# Mutating an antibody Fv against a Rho termination factor N-terminal domain-containing protein

The target is a Eubacteriales Rho termination factor N-terminal domain-containing protein: MKFDYKVKYKGKWYLPGEEIPEDNEPEVKEEVVLTNDYTKTEINRMSTADLQKLAAEHGVSGAEEIRGAELKKILIEKFGL

The starting Fv, numbered sequentially along each chain: VH: QVQLVQSGGGLVKPGGSLRLSCAASGFTISSTEMSWIRQAPGKGLEWVSDISRRGGRTEYADFVKGRLTISRDNVKNSMYLHMNSLRVEDTAVYYCAREGRAFDVWGQGTLVTVSA VL: EIVMTQSPGTLSLSPGETATLSCRASQMVNEYFLAWYQQRRGQAPRLLIYGSSTRATDTPDRFRGSGSGTDFILTISRLEPEDFAVYYCQYDRVRLYTFGQGTKLEIK

Here is the predicted structure of the unmutated complex.
Amino acid sequence: MKFDYKVKYKGKWYLPGEEIPEDNEPEVKEEVVLTNDYTKTEINRMSTADLQKLAAEHGVSGAEEIRGAELKKILIEKFGL
Amino acid sequence: QVQLVQSGGGLVKPGGSLRLSCAASGFTISSTEMSWIRQAPGKGLEWVSDISRRGGRTEYADFVKGRLTISRDNVKNSMYLHMNSLRVEDTAVYYCAREGRAFDVWGQGTLVTVSA
Amino acid sequence: EIVMTQSPGTLSLSPGETATLSCRASQMVNEYFLAWYQQRRGQAPRLLIYGSSTRATDTPDRFRGSGSGTDFILTISRLEPEDFAVYYCQYDRVRLYTFGQGTKLEIK
Repeated sequence: MKFDYKVKYKGKWYLPGEEIPEDNEPEVKEEVVLTNDYTKTEINRMSTADLQKLAAEHGVSGAEEIRGAELKKILIEKFGL
Repeated sequence: QVQLVQSGGGLVKPGGSLRLSCAASGFTISSTEMSWIRQAPGKGLEWVSDISRRGGRTEYADFVKGRLTISRDNVKNSMYLHMNSLRVEDTAVYYCAREGRAFDVWGQGTLVTVSA
Repeated sequence: EIVMTQSPGTLSLSPGETATLSCRASQMVNEYFLAWYQQRRGQAPRLLIYGSSTRATDTPDRFRGSGSGTDFILTISRLEPEDFAVYYCQYDRVRLYTFGQGTKLEIK
């Protein structure tokens, strides 16, 4: 399996696009560490509540009063996606 | 108490290398993007590089052109700037900064002097 | 590429006065990504304003940010001695982290 971002799996880091061995398929663990590098597709799929949290973390004042569609545009611009 | 504490730096000849360190306390750097910003003596602020929360994306200003490498060690709660092939024009104070609501936390700065 | 141009380069005022610092972007920018920093002599920069007008946690209320599009203003009312410093505007967007050249606010 592959990811578009750097991941930590069973104590080892894997770069974007690097193949992770299938016999080490992730068990459900709270320590699967994924990169937070967003893609345009991921932003477009986020709920309004999650968009509001992310926008507030990145300095968008009044994010709780902003519609999800507008938040998607703001965050896509912020992250250069 | 949220802070960034820098170390490293010093005097080096042109073509030399240094590693700058930036240790965070009061927050976990794995939750934030991080940047290096520099300031030549008597000059303004100039962004150098940033690294994503988990290191999957790194960006560099054009003037560093493969001479600097940003990295992070989330276990040590630290960020580094590996500097190679240093030039006199790289002489500056280097700041690490957290990317939150803009650059909301700054280190104290580390002087790098490149001189023959 | 976005260029942030600050004016004036140096502003000489006395404590108690009001300072008006200008920042112009070379093209329309998103005001959510406009920030202001203060740098006192010998110190690291400190965030004052983000989102063009929102004060950071420890920023006194005498600091006010405003503007949109290409023109942004930092107003500092009732200047205190510690306010005499260099001020930078900055566009805060991934790959386009661009600082203005600074305005030095000095005591008359």

All structures and binding outcomes here are predictions from modelled interfaces, not measurements.

## Light-chain N30→H

Light-chain N30 touches and hydrogen-bonds to target E77. Is the histidine variant predicted to bind more tightly than the starting design, our incumbent?

No, less tightly. It yields no reliable pose; the bulkier ring may disrupt that bond.

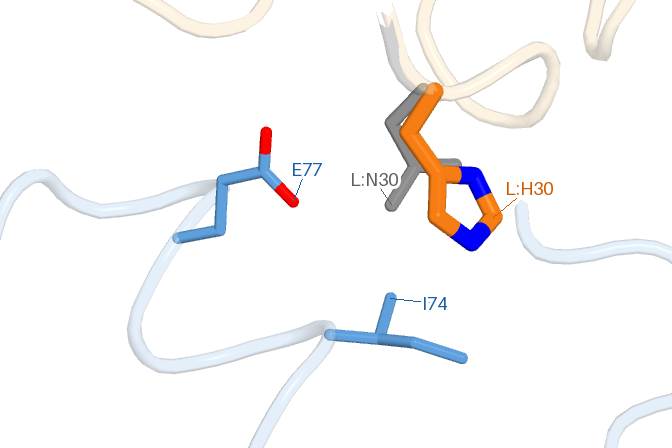
Light-chain N30→H near target I74 and E77, with the old side chain gray, the new orange and target residues blue. In every panel, a dashed line is a polar contact in that particular model; the text counts only contacts that most of the models share.

## Light-chain F33→R + Y91→N

Light-chain F33 rests against target I74, E77 and K78, while light-chain Y91 hydrogen-bonds to E77. Which has tighter predicted binding, variant or incumbent?

The incumbent. The variant's contacts are uncertain, but removing both aromatic rings may cost packing.

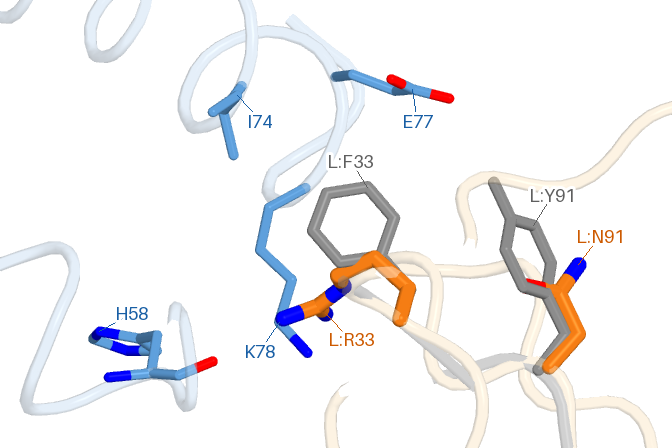
Light-chain F33→R + Y91→N near target H58, I74, E77 and K78.

## Light-chain N30→K + Y32→M

Light-chain N30 bonds to target E77, and light-chain Y32 covers target V60, I66 and I74. Is this variant a predicted downgrade?

Yes, a downgrade. No dependable pose emerges; either mutation could disturb this loop's fit.

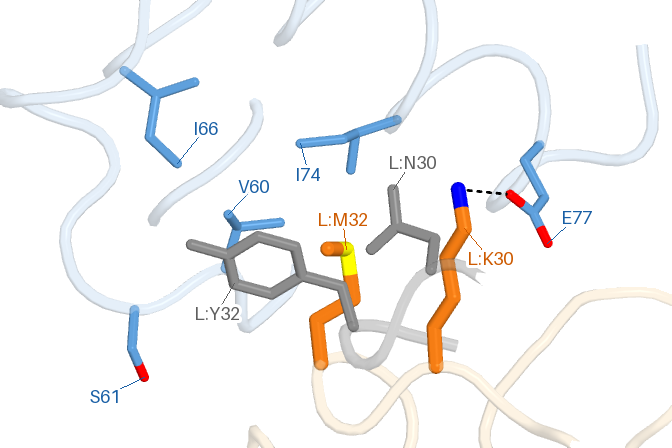
Light-chain N30→K + Y32→M near target V60, I66, I74 and E77.

## Light-chain F33→L + Y91→F

These milder mutations alter the ring against target I74, E77 and K78 and the tyrosine bonded to E77. Is tighter binding expected?

No, weaker. The pose is unresolved, but hydrophobic character alone appears insufficient for this pair.

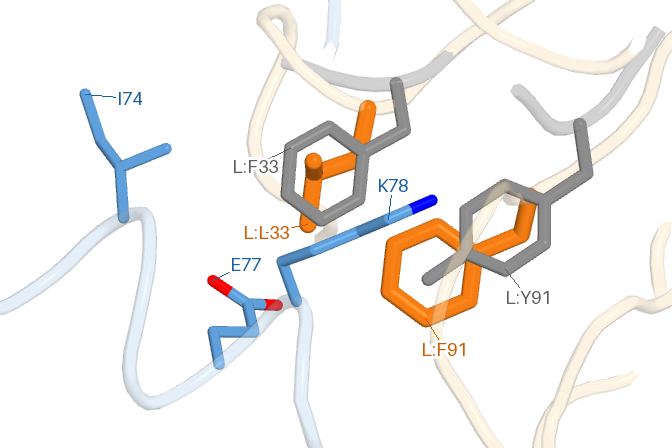
Light-chain F33→L + Y91→F near target I74, E77 and K78.

## Heavy-chain G55→K

Heavy-chain G55, in CDR-H2, only grazes target K6. Which is modelled to bind more tightly, the lysine variant or the incumbent?

The variant, which becomes the incumbent. The pose shifts, and heavy-chain K55 and R54 both meet target D37 and hydrogen-bond to it through their backbones. The gain may owe as much to loop placement as to added positive charge.

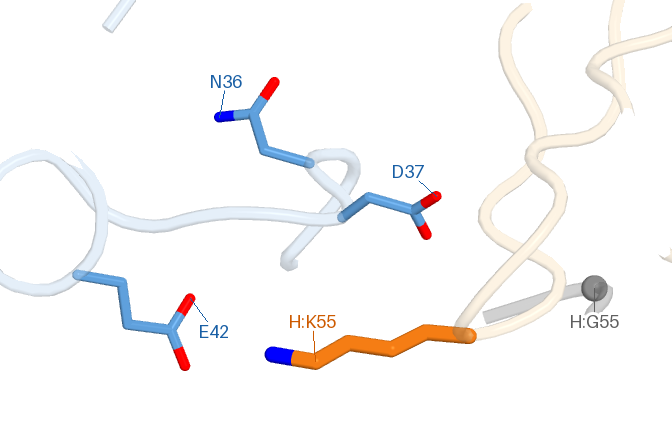
Heavy-chain G55→K near target N36, D37 and E42.

## Heavy-chain S52→R + R101→I

Heavy-chain S52 hydrogen-bonds to target D37, and heavy-chain R101 lies against target G59. Should we expect a downgrade?

Yes, a large one, with no trustworthy pose. Arginine may crowd D37, or isoleucine may fit poorly beside G59.

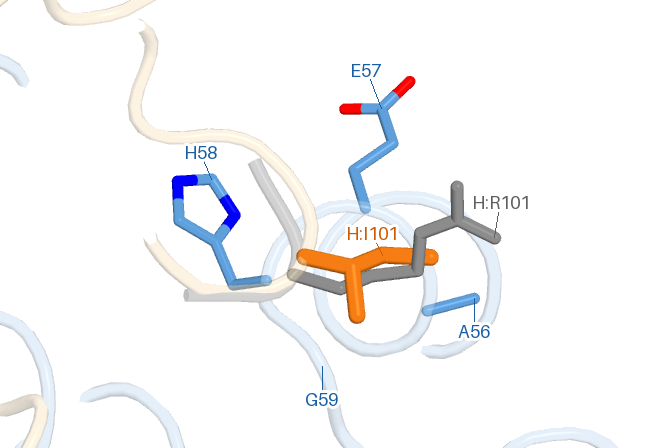
Heavy-chain R101→I near target A56 through G59.

## Heavy-chain R57→P

Heavy-chain R57 leans on target T35 and N36. Does proline tighten predicted binding?

No, it weakens it greatly. The new contacts are unknown, but proline could distort CDR-H2 while removing a long contacting side chain.

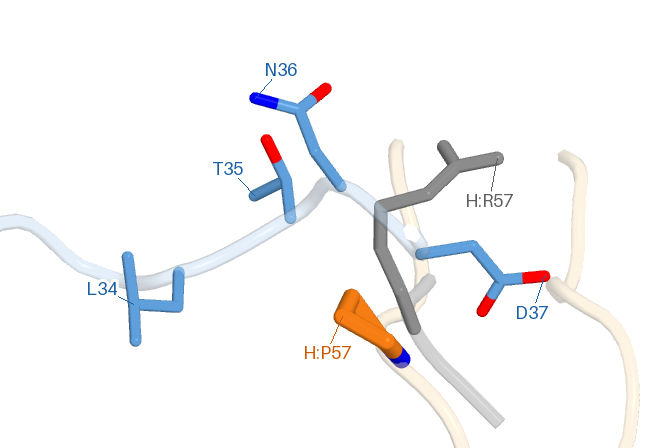
Heavy-chain R57→P near target L34 through D37.

## Light-chain F33→R + R95→S

Light-chain F33 contacts target I74, E77 and K78; light-chain R95 hydrogen-bonds to target T35, N36 and the G80 backbone. Is the variant or the incumbent the tighter predicted binder?

The incumbent, by far. The variant cannot be placed reliably; lost packing and lost hydrogen bonds could both contribute.

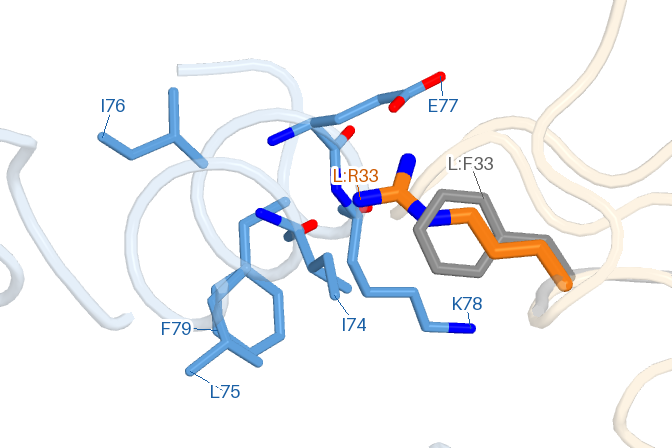
Light-chain F33→R near target I74 through F79.

## Light-chain F33→Y

This mutation adds a hydroxyl to the ring against target I74, E77 and K78. Does it count as a predicted downgrade?

Yes, a severe one. No clear pose explains it, though the site may lack room or a partner for the hydroxyl.

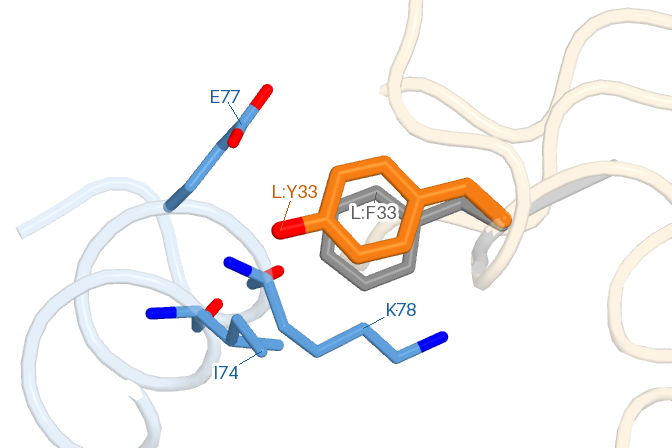
Light-chain F33→Y near target I74, E77 and K78.

## Light-chain R95→K

Lysine replaces the arginine bonded to target T35, N36 and G80. Is computed binding tighter?

No, about as tight, so the incumbent stays. Lysine merely brushes N36 and G80, suggesting that arginine's hydrogen bonds add little.

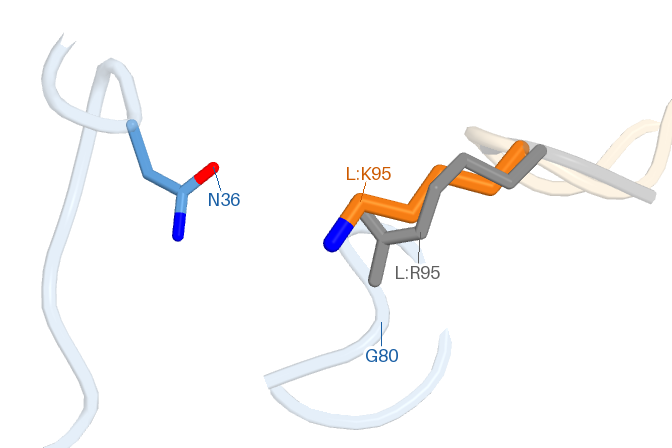
Light-chain R95→K near target N36 and G80.

## Heavy-chain E33→S + light-chain D92→S

Heavy-chain E33 hydrogen-bonds to target H58 and sits near target D37. Light-chain D92 forms a salt bridge and a backbone hydrogen bond with target K78. Which do the predictions favor, variant or incumbent?

The variant, and both mutations carry forward. Heavy-chain S33 makes no steady contact, while light-chain S92 keeps the backbone bond and trades the salt bridge for a hydrogen bond. Light-chain Y91 loses its bond to target E77. Relief of like-charge repulsion with D37 could explain the gain, though neither mutation is tested alone.

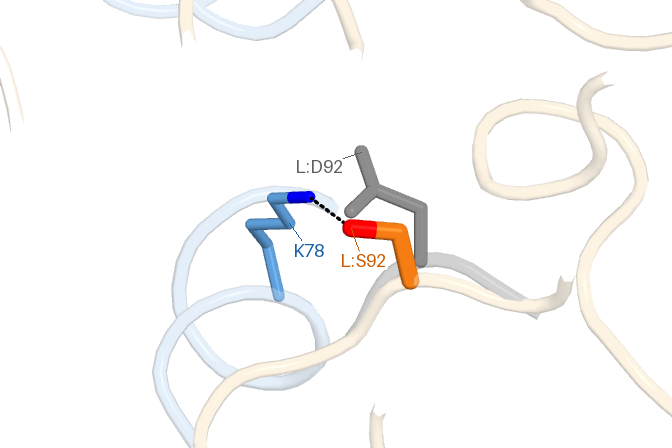
Light-chain D92→S near target K78.

## Heavy-chain G56→P + light-chain F33→Y

Heavy-chain G56 scarcely reaches target D37; light-chain F33 still meets target I74, E77 and K78. Is a downgrade expected?

Yes, a steep one, without a reliable pose. The tyrosine was already very costly alone, so proline's share is unknown.

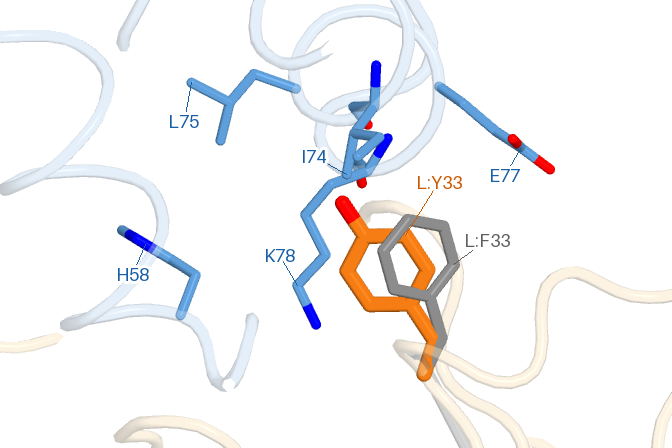
Light-chain F33→Y near target H58, I74, E77 and K78.

## Heavy-chain R101→K

Heavy-chain R101, in CDR-H3, touches target G59 and bonds backbone to backbone with target E57. Is the lysine variant predicted to bind more tightly?

No, about equally, and the incumbent stays. Lysine loses the E57 bond but keeps the G59 contact, which either long side chain can apparently supply.

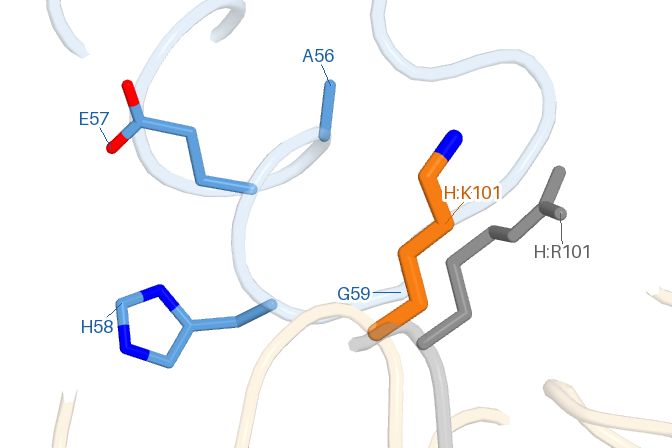
Heavy-chain R101→K near target A56 through G59.

## Heavy-chain R53→Y + R101→K

Heavy-chain R53 hydrogen-bonds to target D37 and Y38 and forms a salt bridge with target E57; heavy-chain R101 contacts target E57 and G59. Which has tighter modelled binding, variant or incumbent?

The variant, which takes over with both mutations. Heavy-chain Y53 gives up the salt bridge, keeps the hydrogen bonds and settles against target D37 and H58. Heavy-chain K101 bonds to the target A56 backbone. Since lysine alone changed little, tyrosine's packing probably drives the gain.

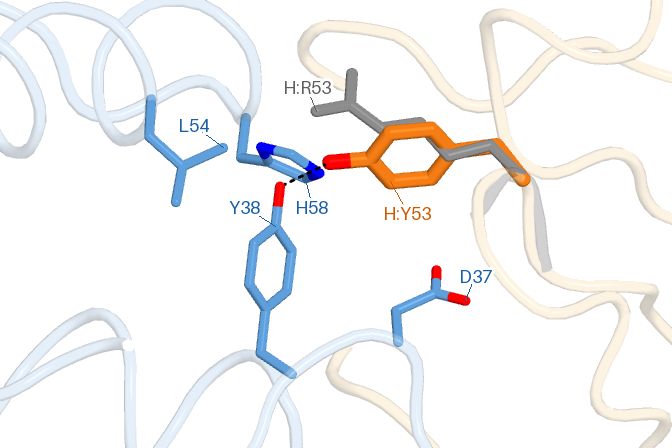
Heavy-chain R53→Y near target D37, Y38, L54 and H58.

## Heavy-chain S31→N + Y53→G

Heavy-chain S31 has no stable target contact, while heavy-chain Y53 engages target D37, Y38 and H58. Is this variant a predicted downgrade?

Yes, and the incumbent stays. The pose shifts, heavy-chain N31 remains unengaged, and heavy-chain G53 hardly reaches D37. Losing the ring is the likelier cause.

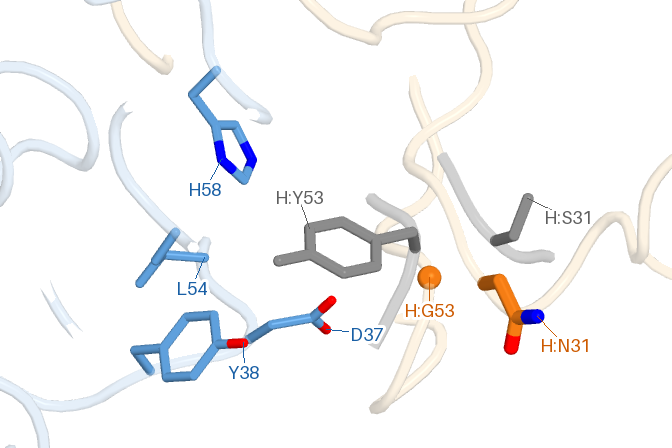
Heavy-chain S31→N + Y53→G with target D37, Y38, L54 and H58.

## What this target wants

The best design combines heavy-chain E33→S + R53→Y + G55→K + R101→K with light-chain D92→S: VH: QVQLVQSGGGLVKPGGSLRLSCAASGFTISSTSMSWIRQAPGKGLEWVSDISYRKGRTEYADFVKGRLTISRDNVKNSMYLHMNSLRVEDTAVYYCAREGKAFDVWGQGTLVTVSA VL: EIVMTQSPGTLSLSPGETATLSCRASQMVNEYFLAWYQQRRGQAPRLLIYGSSTRATDTPDRFRGSGSGTDFILTISRLEPEDFAVYYCQYSRVRLYTFGQGTKLEIK

It is predicted to bind far better than the starting design, with moderate confidence in the modelled interface.

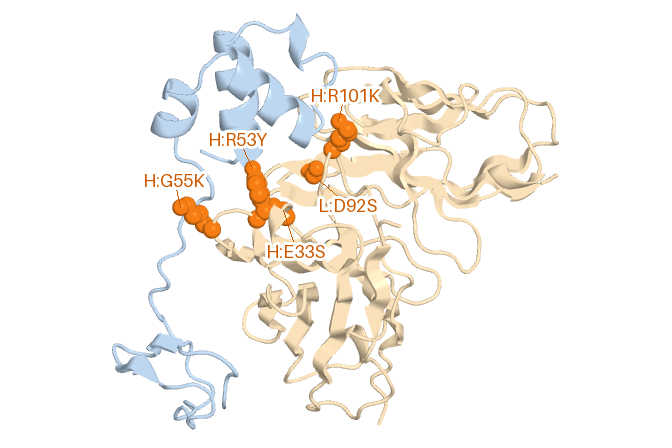
The final complex, with the target pale blue, the binder pale orange and mutated side chains as orange spheres.

On the heavy chain, the predictions favor a CDR-H2 gathered around target D37: small, polar S52, aromatic Y53, and basic R54 and K55, with long R57 along target L34 to N36. Heavy-chain position 101 accepts arginine or lysine against target G59.

On the light chain, they favor aromatic Y32 on target V60, I66 and I74, phenylalanine at light-chain 33 against the target helix, and compact, polar N30 facing target E77. The backbones of light-chain S92 and V94 hold target K78, which also pairs with acidic heavy-chain E99. Light-chain position 95 tolerates arginine or lysine.

They argue against replacing light-chain F33, even with tyrosine, enlarging light-chain N30, or putting proline at heavy-chain 57. More tentatively, they disfavor glycine at heavy-chain 53 and an acidic side chain near target D37.